The target is NifW, the nitrogenase-stabilizing/protective protein of Azotobacter vinelandii.

Target sequence: TVQPFSPDSDLTLDEAMDELVSAEDFLEFFGVPFDQDVVHVNRLHIMQRYHDYLSKAGDLDEHDDQARYAVFQKLLARAYLDFVESDALTEKVFKVFRMHEPQKTFVSIDQLLS

Starting nanobody, numbered sequentially along its chain: QVQLVESGGALVQPGGSLRLSCAASGFFPIIYPMRWYRQAPGKEREWVAGISSVGGDTKYEDSVKGRFTISRDDARNTVYLQMNSLKPEDTAVYYCAKVTRLRGGSSYLYWGQGTQVTVSS

A model of the two together, with the target as the first chain:
Amino acid sequence: TVQPFSPDSDLTLDEAMDELVSAEDFLEFFGVPFDQDVVHVNRLHIMQRYHDYLSKAGDLDEHDDQARYAVFQKLLARAYLDFVESDALTEKVFKVFRMHEPQKTFVSIDQLLS
Amino acid sequence: QVQLVESGGALVQPGGSLRLSCAASGFFPIIYPMRWYRQAPGKEREWVAGISSVGGDTKYEDSVKGRFTISRDDARNTVYLQMNSLKPEDTAVYYCAKVTRLRGGSSYLYWGQGTQVTVSS
Repeated sequence: TVQPFSPDSDLTLDEAMDELVSAEDFLEFFGVPFDQDVVHVNRLHIMQRYHDYLSKAGDLDEHDDQARYAVFQKLLARAYLDFVESDALTEKVFKVFRMHEPQKTFVSIDQLLS
Repeated sequence: QVQLVESGGALVQPGGSLRLSCAASGFFPIIYPMRWYRQAPGKEREWVAGISSVGGDTKYEDSVKGRFTISRDDARNTVYLQMNSLKPEDTAVYYCAKVTRLRGGSSYLYWGQGTQVTVSS
């Protein structure tokens, strides 16, 4: 079982990510709620889409691990949502992210993708 | 579980070109810094080129600037080194490396087995 990244961890983000293998590992690690049926059908497409979004993001190497985690998390959620057809599943994801961040920072995720 | 496999090394004449490939498995190269190193016989392994995680900013050792290009192919989970205008002094075993950054600014590197490049007339 993969646990979400903690700021209290002895591990850096890079070290913690070294343990991730499957699409499910990534989704669990980044705290993206997901439907196993969606992932079962789409796991390779989700991870390819995630790669695509990552390739368009700006350089994050000078940012701390928490900022990097947040960007990786939001891009993964967007990649997963591209393959979700259900409004209920979509709202489950948005509810998690709206609960964990101020409104100002949610707007900035679109700017990071440009 | 992390595995890096370099390929594409060959014997080429001075002025020639090669593209080296580094096939990655067990991780996604785009979320880590990735680097190429080289080691000539009897010398220490030296950094050649690097590409940052996400965003893809590149940096090069001075002797290869303008001749070598590091890149990533997201669809193939592969890192490349395009080498142009090759010189005999580029002769070396070339290694791909995945960077895991540690606290305090140090890094742990995962290496491949290397691929031999020989530049000779």

Every structure and outcome here is a computed prediction, with nothing measured in a lab.

## Mutant 1

Phe28Asn+Thr100Ser makes predicted binding weaker. In the starting nanobody, our baseline, Phe28 of CDR1 rests against target Phe26, Met47 and His51, while Thr100 of CDR3 touches target Asp14 and Glu15 and hydrogen-bonds to Asp18. Both replacements remove nonpolar surface, a plausible cost, though the mutant cannot be placed reliably.

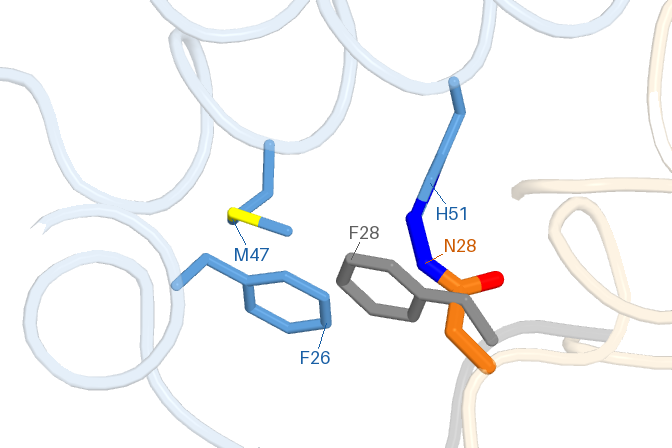
Phe28Asn, with the old side chain gray, the new one orange, and target Phe26, Met47 and His51 blue. Dashes in these pictures mark polar contacts in a single prediction; the description keeps to bonds found in a majority of the models.

## Mutant 2

For Val54Gly+Asp57Glu, predicted affinity is higher than the baseline's. In CDR2, Val54 contacts target Leu54, Ala57, Leu60 and Phe72, whereas glycine only grazes Gly58 and Asp59. The binder's Glu57 also has less contact with target Asp59 than the aspartate does. A freer loop or less charge repulsion might explain the gain. We carry both mutations forward.

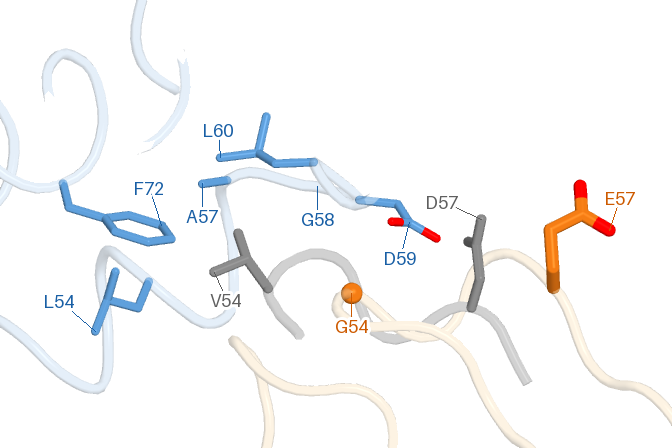
Val54Gly+Asp57Glu beside target Leu54, Asp59, Leu60 and Phe72.

## Mutant 3

Tyr32Lys+Val99Trp+Thr100His is modelled as a severely compromised binder. The baseline's Tyr32 and Thr100 both hydrogen-bond to target Asp18, and its Val99 brushes target Asp14. No dependable complex emerges, so lost bonds and crowding by tryptophan remain guesses.

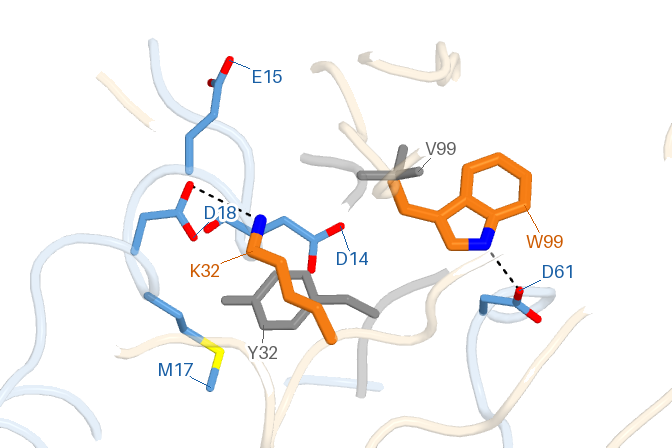
Tyr32Lys+Val99Trp near target Asp14, Glu15, Met17 and Asp18.

## Mutant 4

With Ile30Leu+Pro33Phe+Val99Lys, the nanobody is expected to bind far less tightly. Its Ile30 lies against target Leu54 and Ser55, while its Pro33 and Val99 just reach target Asp61 and Asp14, respectively. Larger residues may not fit at those two margins, but the new arrangement is too uncertain to tell.

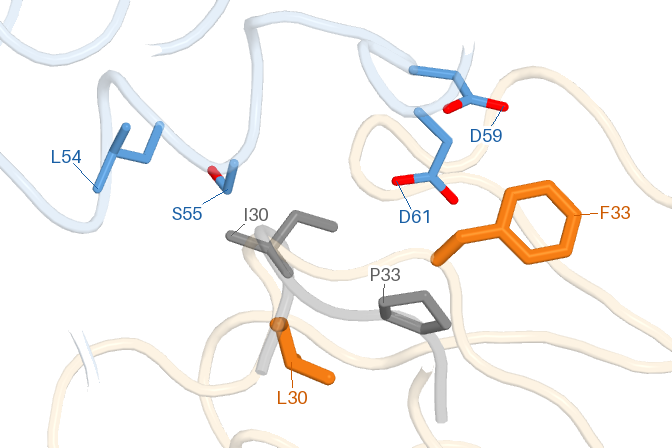
Ile30Leu+Pro33Phe with target Leu54, Ser55, Asp59 and Asp61.

## Mutant 5

Arg101Lys+Leu102Gly+Gly104Ser makes computed binding much weaker. In the baseline's CDR3, Arg101 forms salt bridges with target Asp14 and Asp61, Leu102 leans on target Glu15, and Gly104 has no lasting contact. The mutant keeps the positive charge yet finds no convincing placement, so charge alone seems insufficient for this loop.

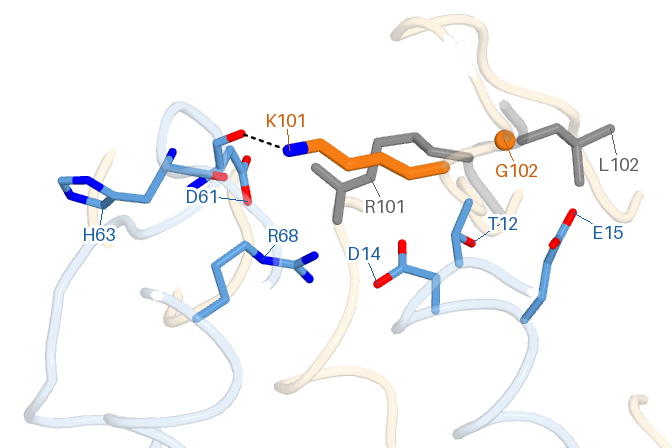
Arg101Lys+Leu102Gly among target Asp14, Glu15, Asp61 and Arg68.

## Mutant 6

For Phe28Gln+Ile31Trp+Gly55Trp, predicted affinity falls far below the baseline's. The binder's Phe28 and Ile31 cover a hydrophobic patch that includes target Met17, Phe26, Leu54 and Phe72, while its Gly55 has no steady partner. Losing a ring and adding two bulky tryptophans could spoil that fit, although the resulting geometry is unreliable.

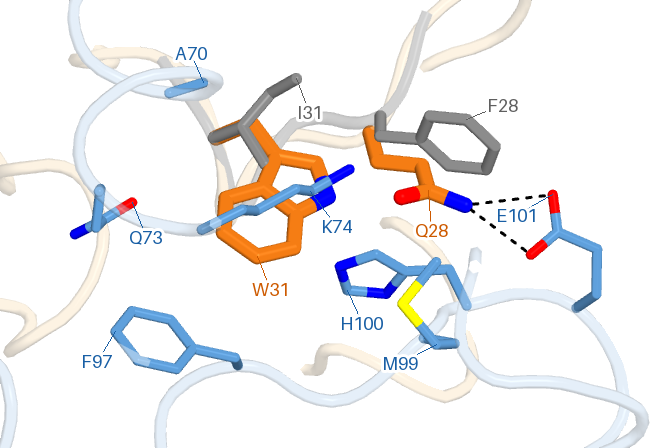
Phe28Gln+Ile31Trp, the old binder overlaid on the new pose, near target Gln73, Lys74, Phe97 and His100.

## Mutant 7

Phe28Thr+Gly54Lys behaves in the prediction as a greatly weakened binder. Threonine probably cannot span the surface that the ring covers, from target Phe26 to Leu54, and lysine puts a long chain where glycine skims target Gly58 and Asp59. Without a credible complex, either could be responsible.

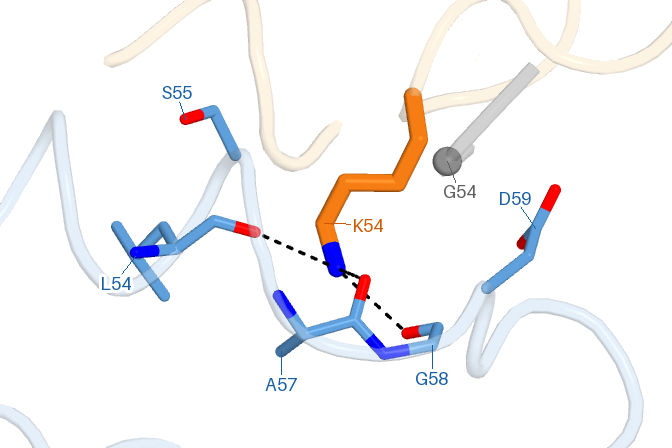
Gly54Lys beside target Leu54, Gly58 and Asp59.

## Mutant 8

With Thr100Asn+Arg101Asn, we expect much looser binding. The original CDR3 pair engages target Asp14, Glu15, Asp18 and Asp61. The new contacts are uncertain, but asparagine lacks arginine's charge and reach, which presumably matter on so acidic a surface.

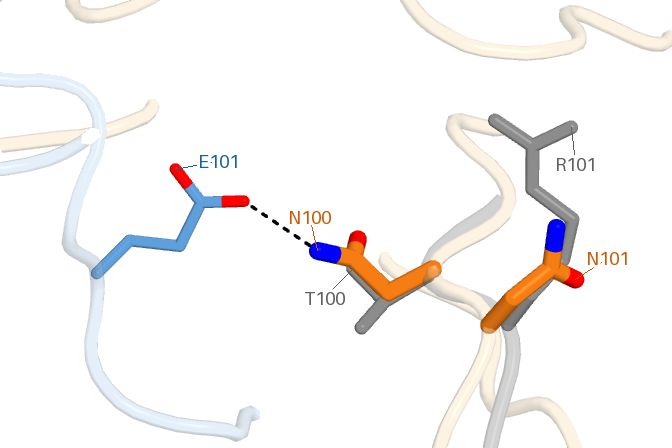
Thr100Asn+Arg101Asn near target Glu101, with the old binder superimposed on the new pose.

## Mutant 9

Ile30Thr+Ser53Tyr makes predicted binding far weaker. The baseline's Ile30 touches target Leu54 and Ser55, and its Ser53 holds target Asp61 through backbone and side-chain hydrogen bonds. Threonine is less hydrophobic, and tyrosine carries its hydroxyl much farther out. Either may hurt, but we have no trustworthy structure to check.

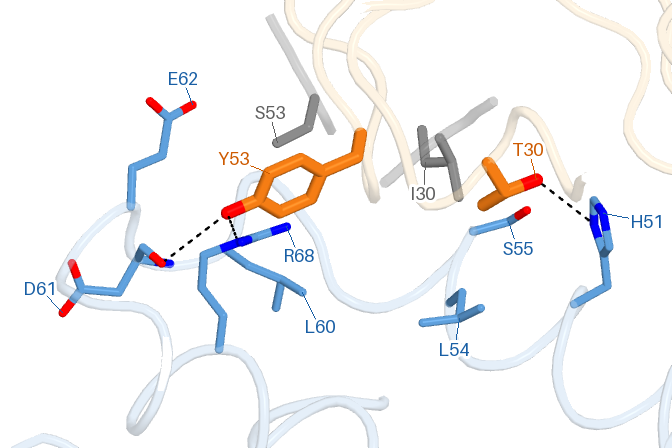
Ile30Thr+Ser53Tyr with target Leu54, Ser55 and Asp61.

## Mutant 10

For Ile31Phe+Arg101Lys, computed affinity is similar to the baseline's. The binder's Phe31 keeps isoleucine's contacts with target Met17 and Phe72 and adds Phe26, Tyr50 and Leu54. Its Lys101 retains the backbone hydrogen bonds but loses the salt bridges to target Asp14 and Asp61. A gain and a loss may be cancelling, and we keep neither mutation.

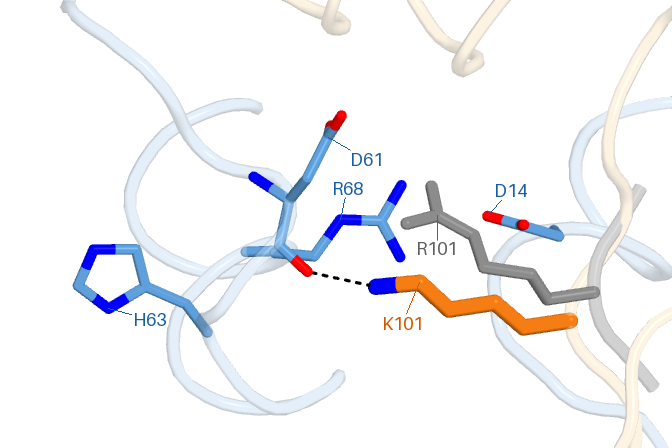
Arg101Lys among target Asp14, Asp61, His63 and Arg68.

## Mutant 11

Gly54His+Arg101Leu is modelled as a compromised binder. The nanobody docks differently: its His54 has no stable contact, and its Leu101 trades arginine's salt bridges for packing against target Ala16, Glu19, Leu20 and Phe29. Losing the charged anchor may be what moves it.

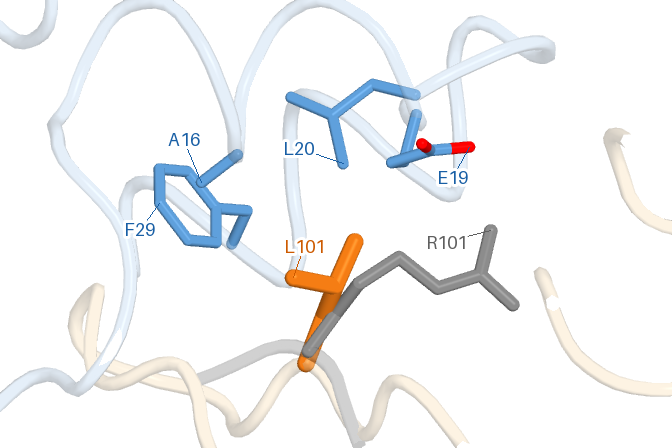
Arg101Leu, the old binder laid over the new pose, with target Ala16, Glu19, Leu20 and Phe29.

## Mutant 12

With Ile31Asp+Tyr32Met, the nanobody is expected to bind much less tightly. Aspartate puts a charge where isoleucine meets target Met17 and Phe72, and methionine lacks the hydroxyl that bonds to target Asp18. Burying a charge is a likely penalty, though the mutant's position is unresolved.

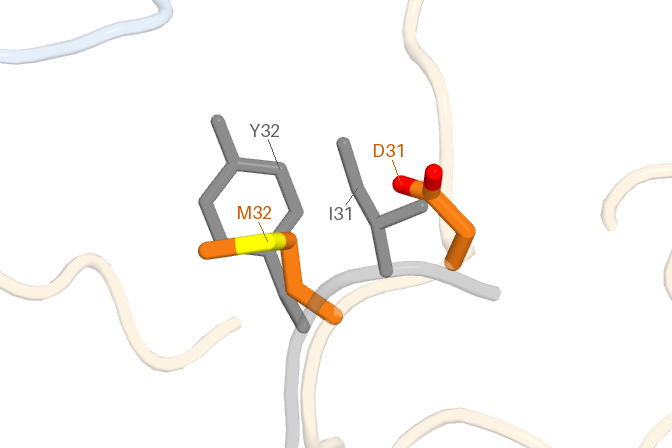
Ile31Asp+Tyr32Met, the old binder overlaid on the new pose, with no target residue close enough to draw.

## Mutant 13

Ile31Phe+Pro33Ala makes predicted binding stronger. The binder's Phe31 again reaches beyond target Met17 and Phe72 to Phe26, Tyr50 and Leu54, while Ala33, like proline, hardly meets target Asp61. This time the binder retains Arg101, which bridges to target Asp61, though no longer to Asp14. Fuller hydrophobic packing is an appealing explanation, but alanine may contribute too. Both mutations join the baseline.

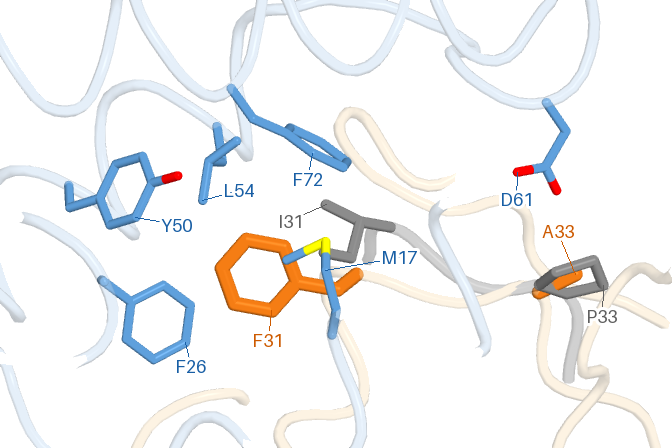
Ile31Phe+Pro33Ala with target Met17, Phe26, Tyr50, Leu54, Asp61 and Phe72.

## Mutant 14

For Phe31Leu+Glu57Asp, predicted affinity is slightly lower than the baseline's. Leucine preserves most of the ring's contacts but misses target Tyr50, and either acid at binder position 57 sits against target Asp59. The small decline is consistent with a small loss of packing.

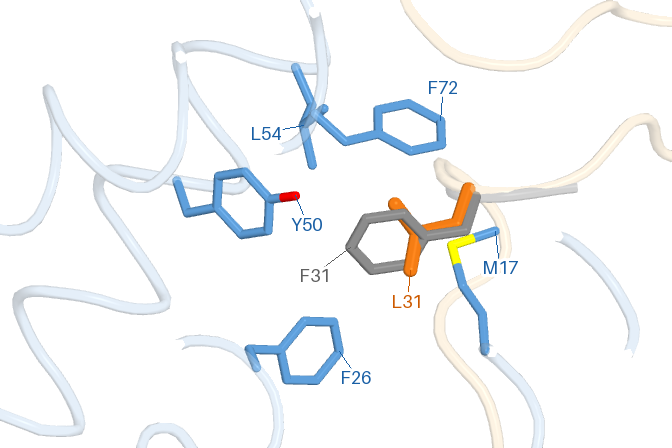
Phe31Leu against target Met17, Phe26, Tyr50, Leu54 and Phe72.

## Mutant 15

Pro29Phe+Tyr32Phe+Leu109Asp behaves in the prediction as an improved binder. Binder positions 29 and 109 make no persistent contact before or after, and Phe32 stays on target Asp14 while giving up tyrosine's hydrogen bonds to Asp14 and Asp18. Those local contacts do not explain the gain. The nanobody shifts, however, and its Phe28 picks up target Met47, Tyr50 and Leu54, which suggests an indirect benefit. All three mutations enter the baseline.

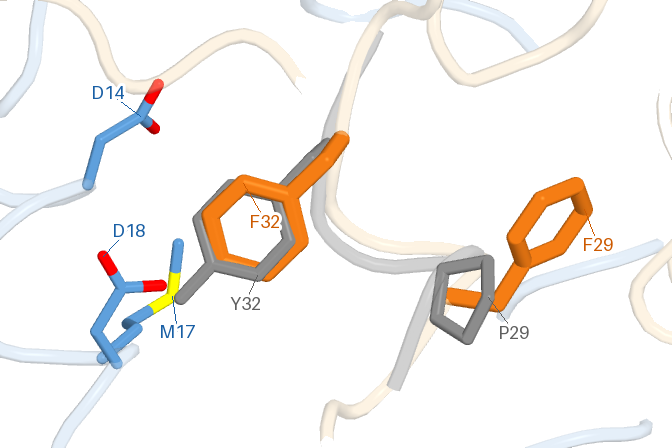
Pro29Phe+Tyr32Phe with target Asp14, Met17 and Asp18.

## Mutant 16

With Gly54Lys+Lys98Tyr, we expect far looser binding. The baseline's Gly54 now makes a backbone hydrogen bond to target Asp59, and its Lys98 forms a salt bridge with target Asp18. Tyrosine cannot supply that charge, and lysine may distort the CDR2 turn, but no reliable complex confirms either idea.

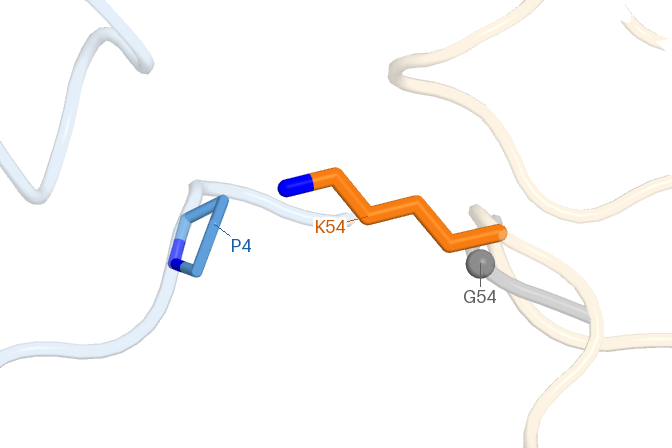
Gly54Lys near target Pro4, with the old binder superimposed on the new pose.

## Mutant 17

Phe28Met+Thr100Asn+Leu102Asn makes computed binding much weaker. Flexible methionine replaces the ring lying across target Phe26, Met47, Tyr50, His51 and Leu54, and the asparagines replace two residues that touch target Glu15. Both patches may suffer, though the new contacts cannot be assigned.

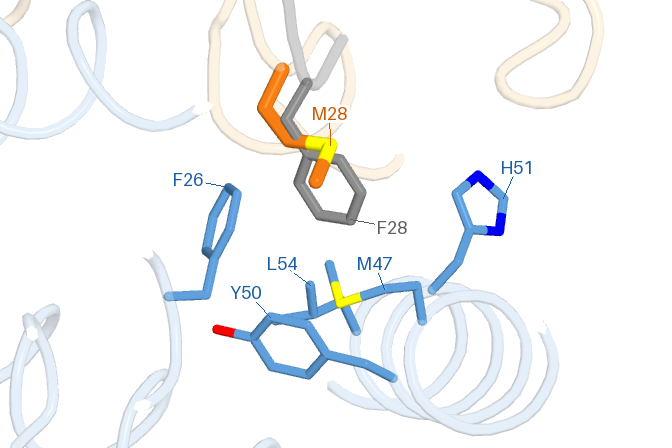
Phe28Met with target Phe26, Met47, Tyr50, His51 and Leu54.

## Mutant 18

For Phe29Pro+Glu57Asp, predicted affinity is lower than the baseline's. The acid at binder position 57 moves from near target Glu62 to lie against Asp59, another like charge. Binder position 29 still has no steady partner, yet the pose shifts and Phe28 loses target Met47, Tyr50 and Leu54. This reverses the packing gain of mutant 15, hinting that Phe29 helps position CDR1.

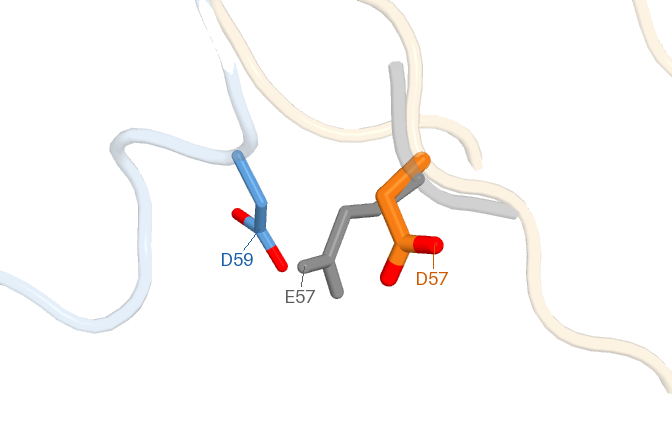
Glu57Asp beside target Asp59, the old binder laid over the new pose.

## Mutant 19

Phe29Val+Phe32Tyr is modelled as a poorer binder. Tyrosine restores hydrogen bonds to target Asp14 and Asp18, and valine, like the ring it replaces, makes no lasting contact. Meanwhile, the binder's Phe28 loses target Tyr50 and Leu54, and its Phe31 loses target Phe30. The regained bonds apparently do not repay the lost packing, and the baseline stands.

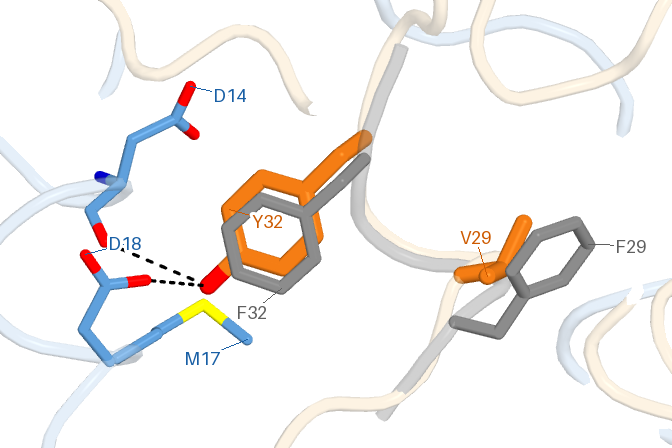
Phe29Val+Phe32Tyr near target Asp14, Met17 and Asp18.

## The best design

The best design is mutant 15, predicted to bind far more strongly than the start. Altogether it carries Pro29Phe+Ile31Phe+Tyr32Phe+Pro33Ala+Val54Gly+Asp57Glu+Leu109Asp.

Final sequence: QVQLVESGGALVQPGGSLRLSCAASGFFFIFFAMRWYRQAPGKEREWVAGISSGGGETKYEDSVKGRFTISRDDARNTVYLQMNSLKPEDTAVYYCAKVTRLRGGSSYDYWGQGTQVTVSS

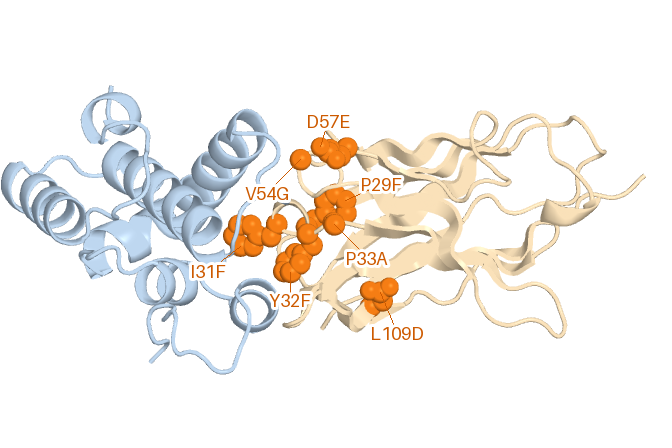
The final complex, with the target pale blue, the binder pale orange, and side chains that differ from the start as orange spheres.

## What NifW wants from a binder

Because every mutant combines mutations, preferences at single positions are inferences. The predictions favor a hydrophobic CDR1, with Phe28, Ile30 and Phe31 covering the patch around target Met17, Phe26, Met47, Tyr50, Leu54 and Phe72. The binder's Phe29 and Phe32 accompany the fullest packing there, even at the price of hydrogen bonds.

For the acidic surface, they favor positive charges and small hydrogen-bonding residues. In CDR3, Lys98 and Thr100 meet target Asp18, Arg101 bridges target Asp14 and Asp61, and Leu102 adds packing on target Glu15. In CDR2, they favor a compact Ser53 and Gly54 beside target Asp61 and Asp59, with glutamate tentatively preferred to aspartate at binder position 57.

They disfavor designs that put polar residues at binder positions 28, 30 or 31, add bulk at 53 to 55 or at 99, or strip the positive charge from 98 or 101.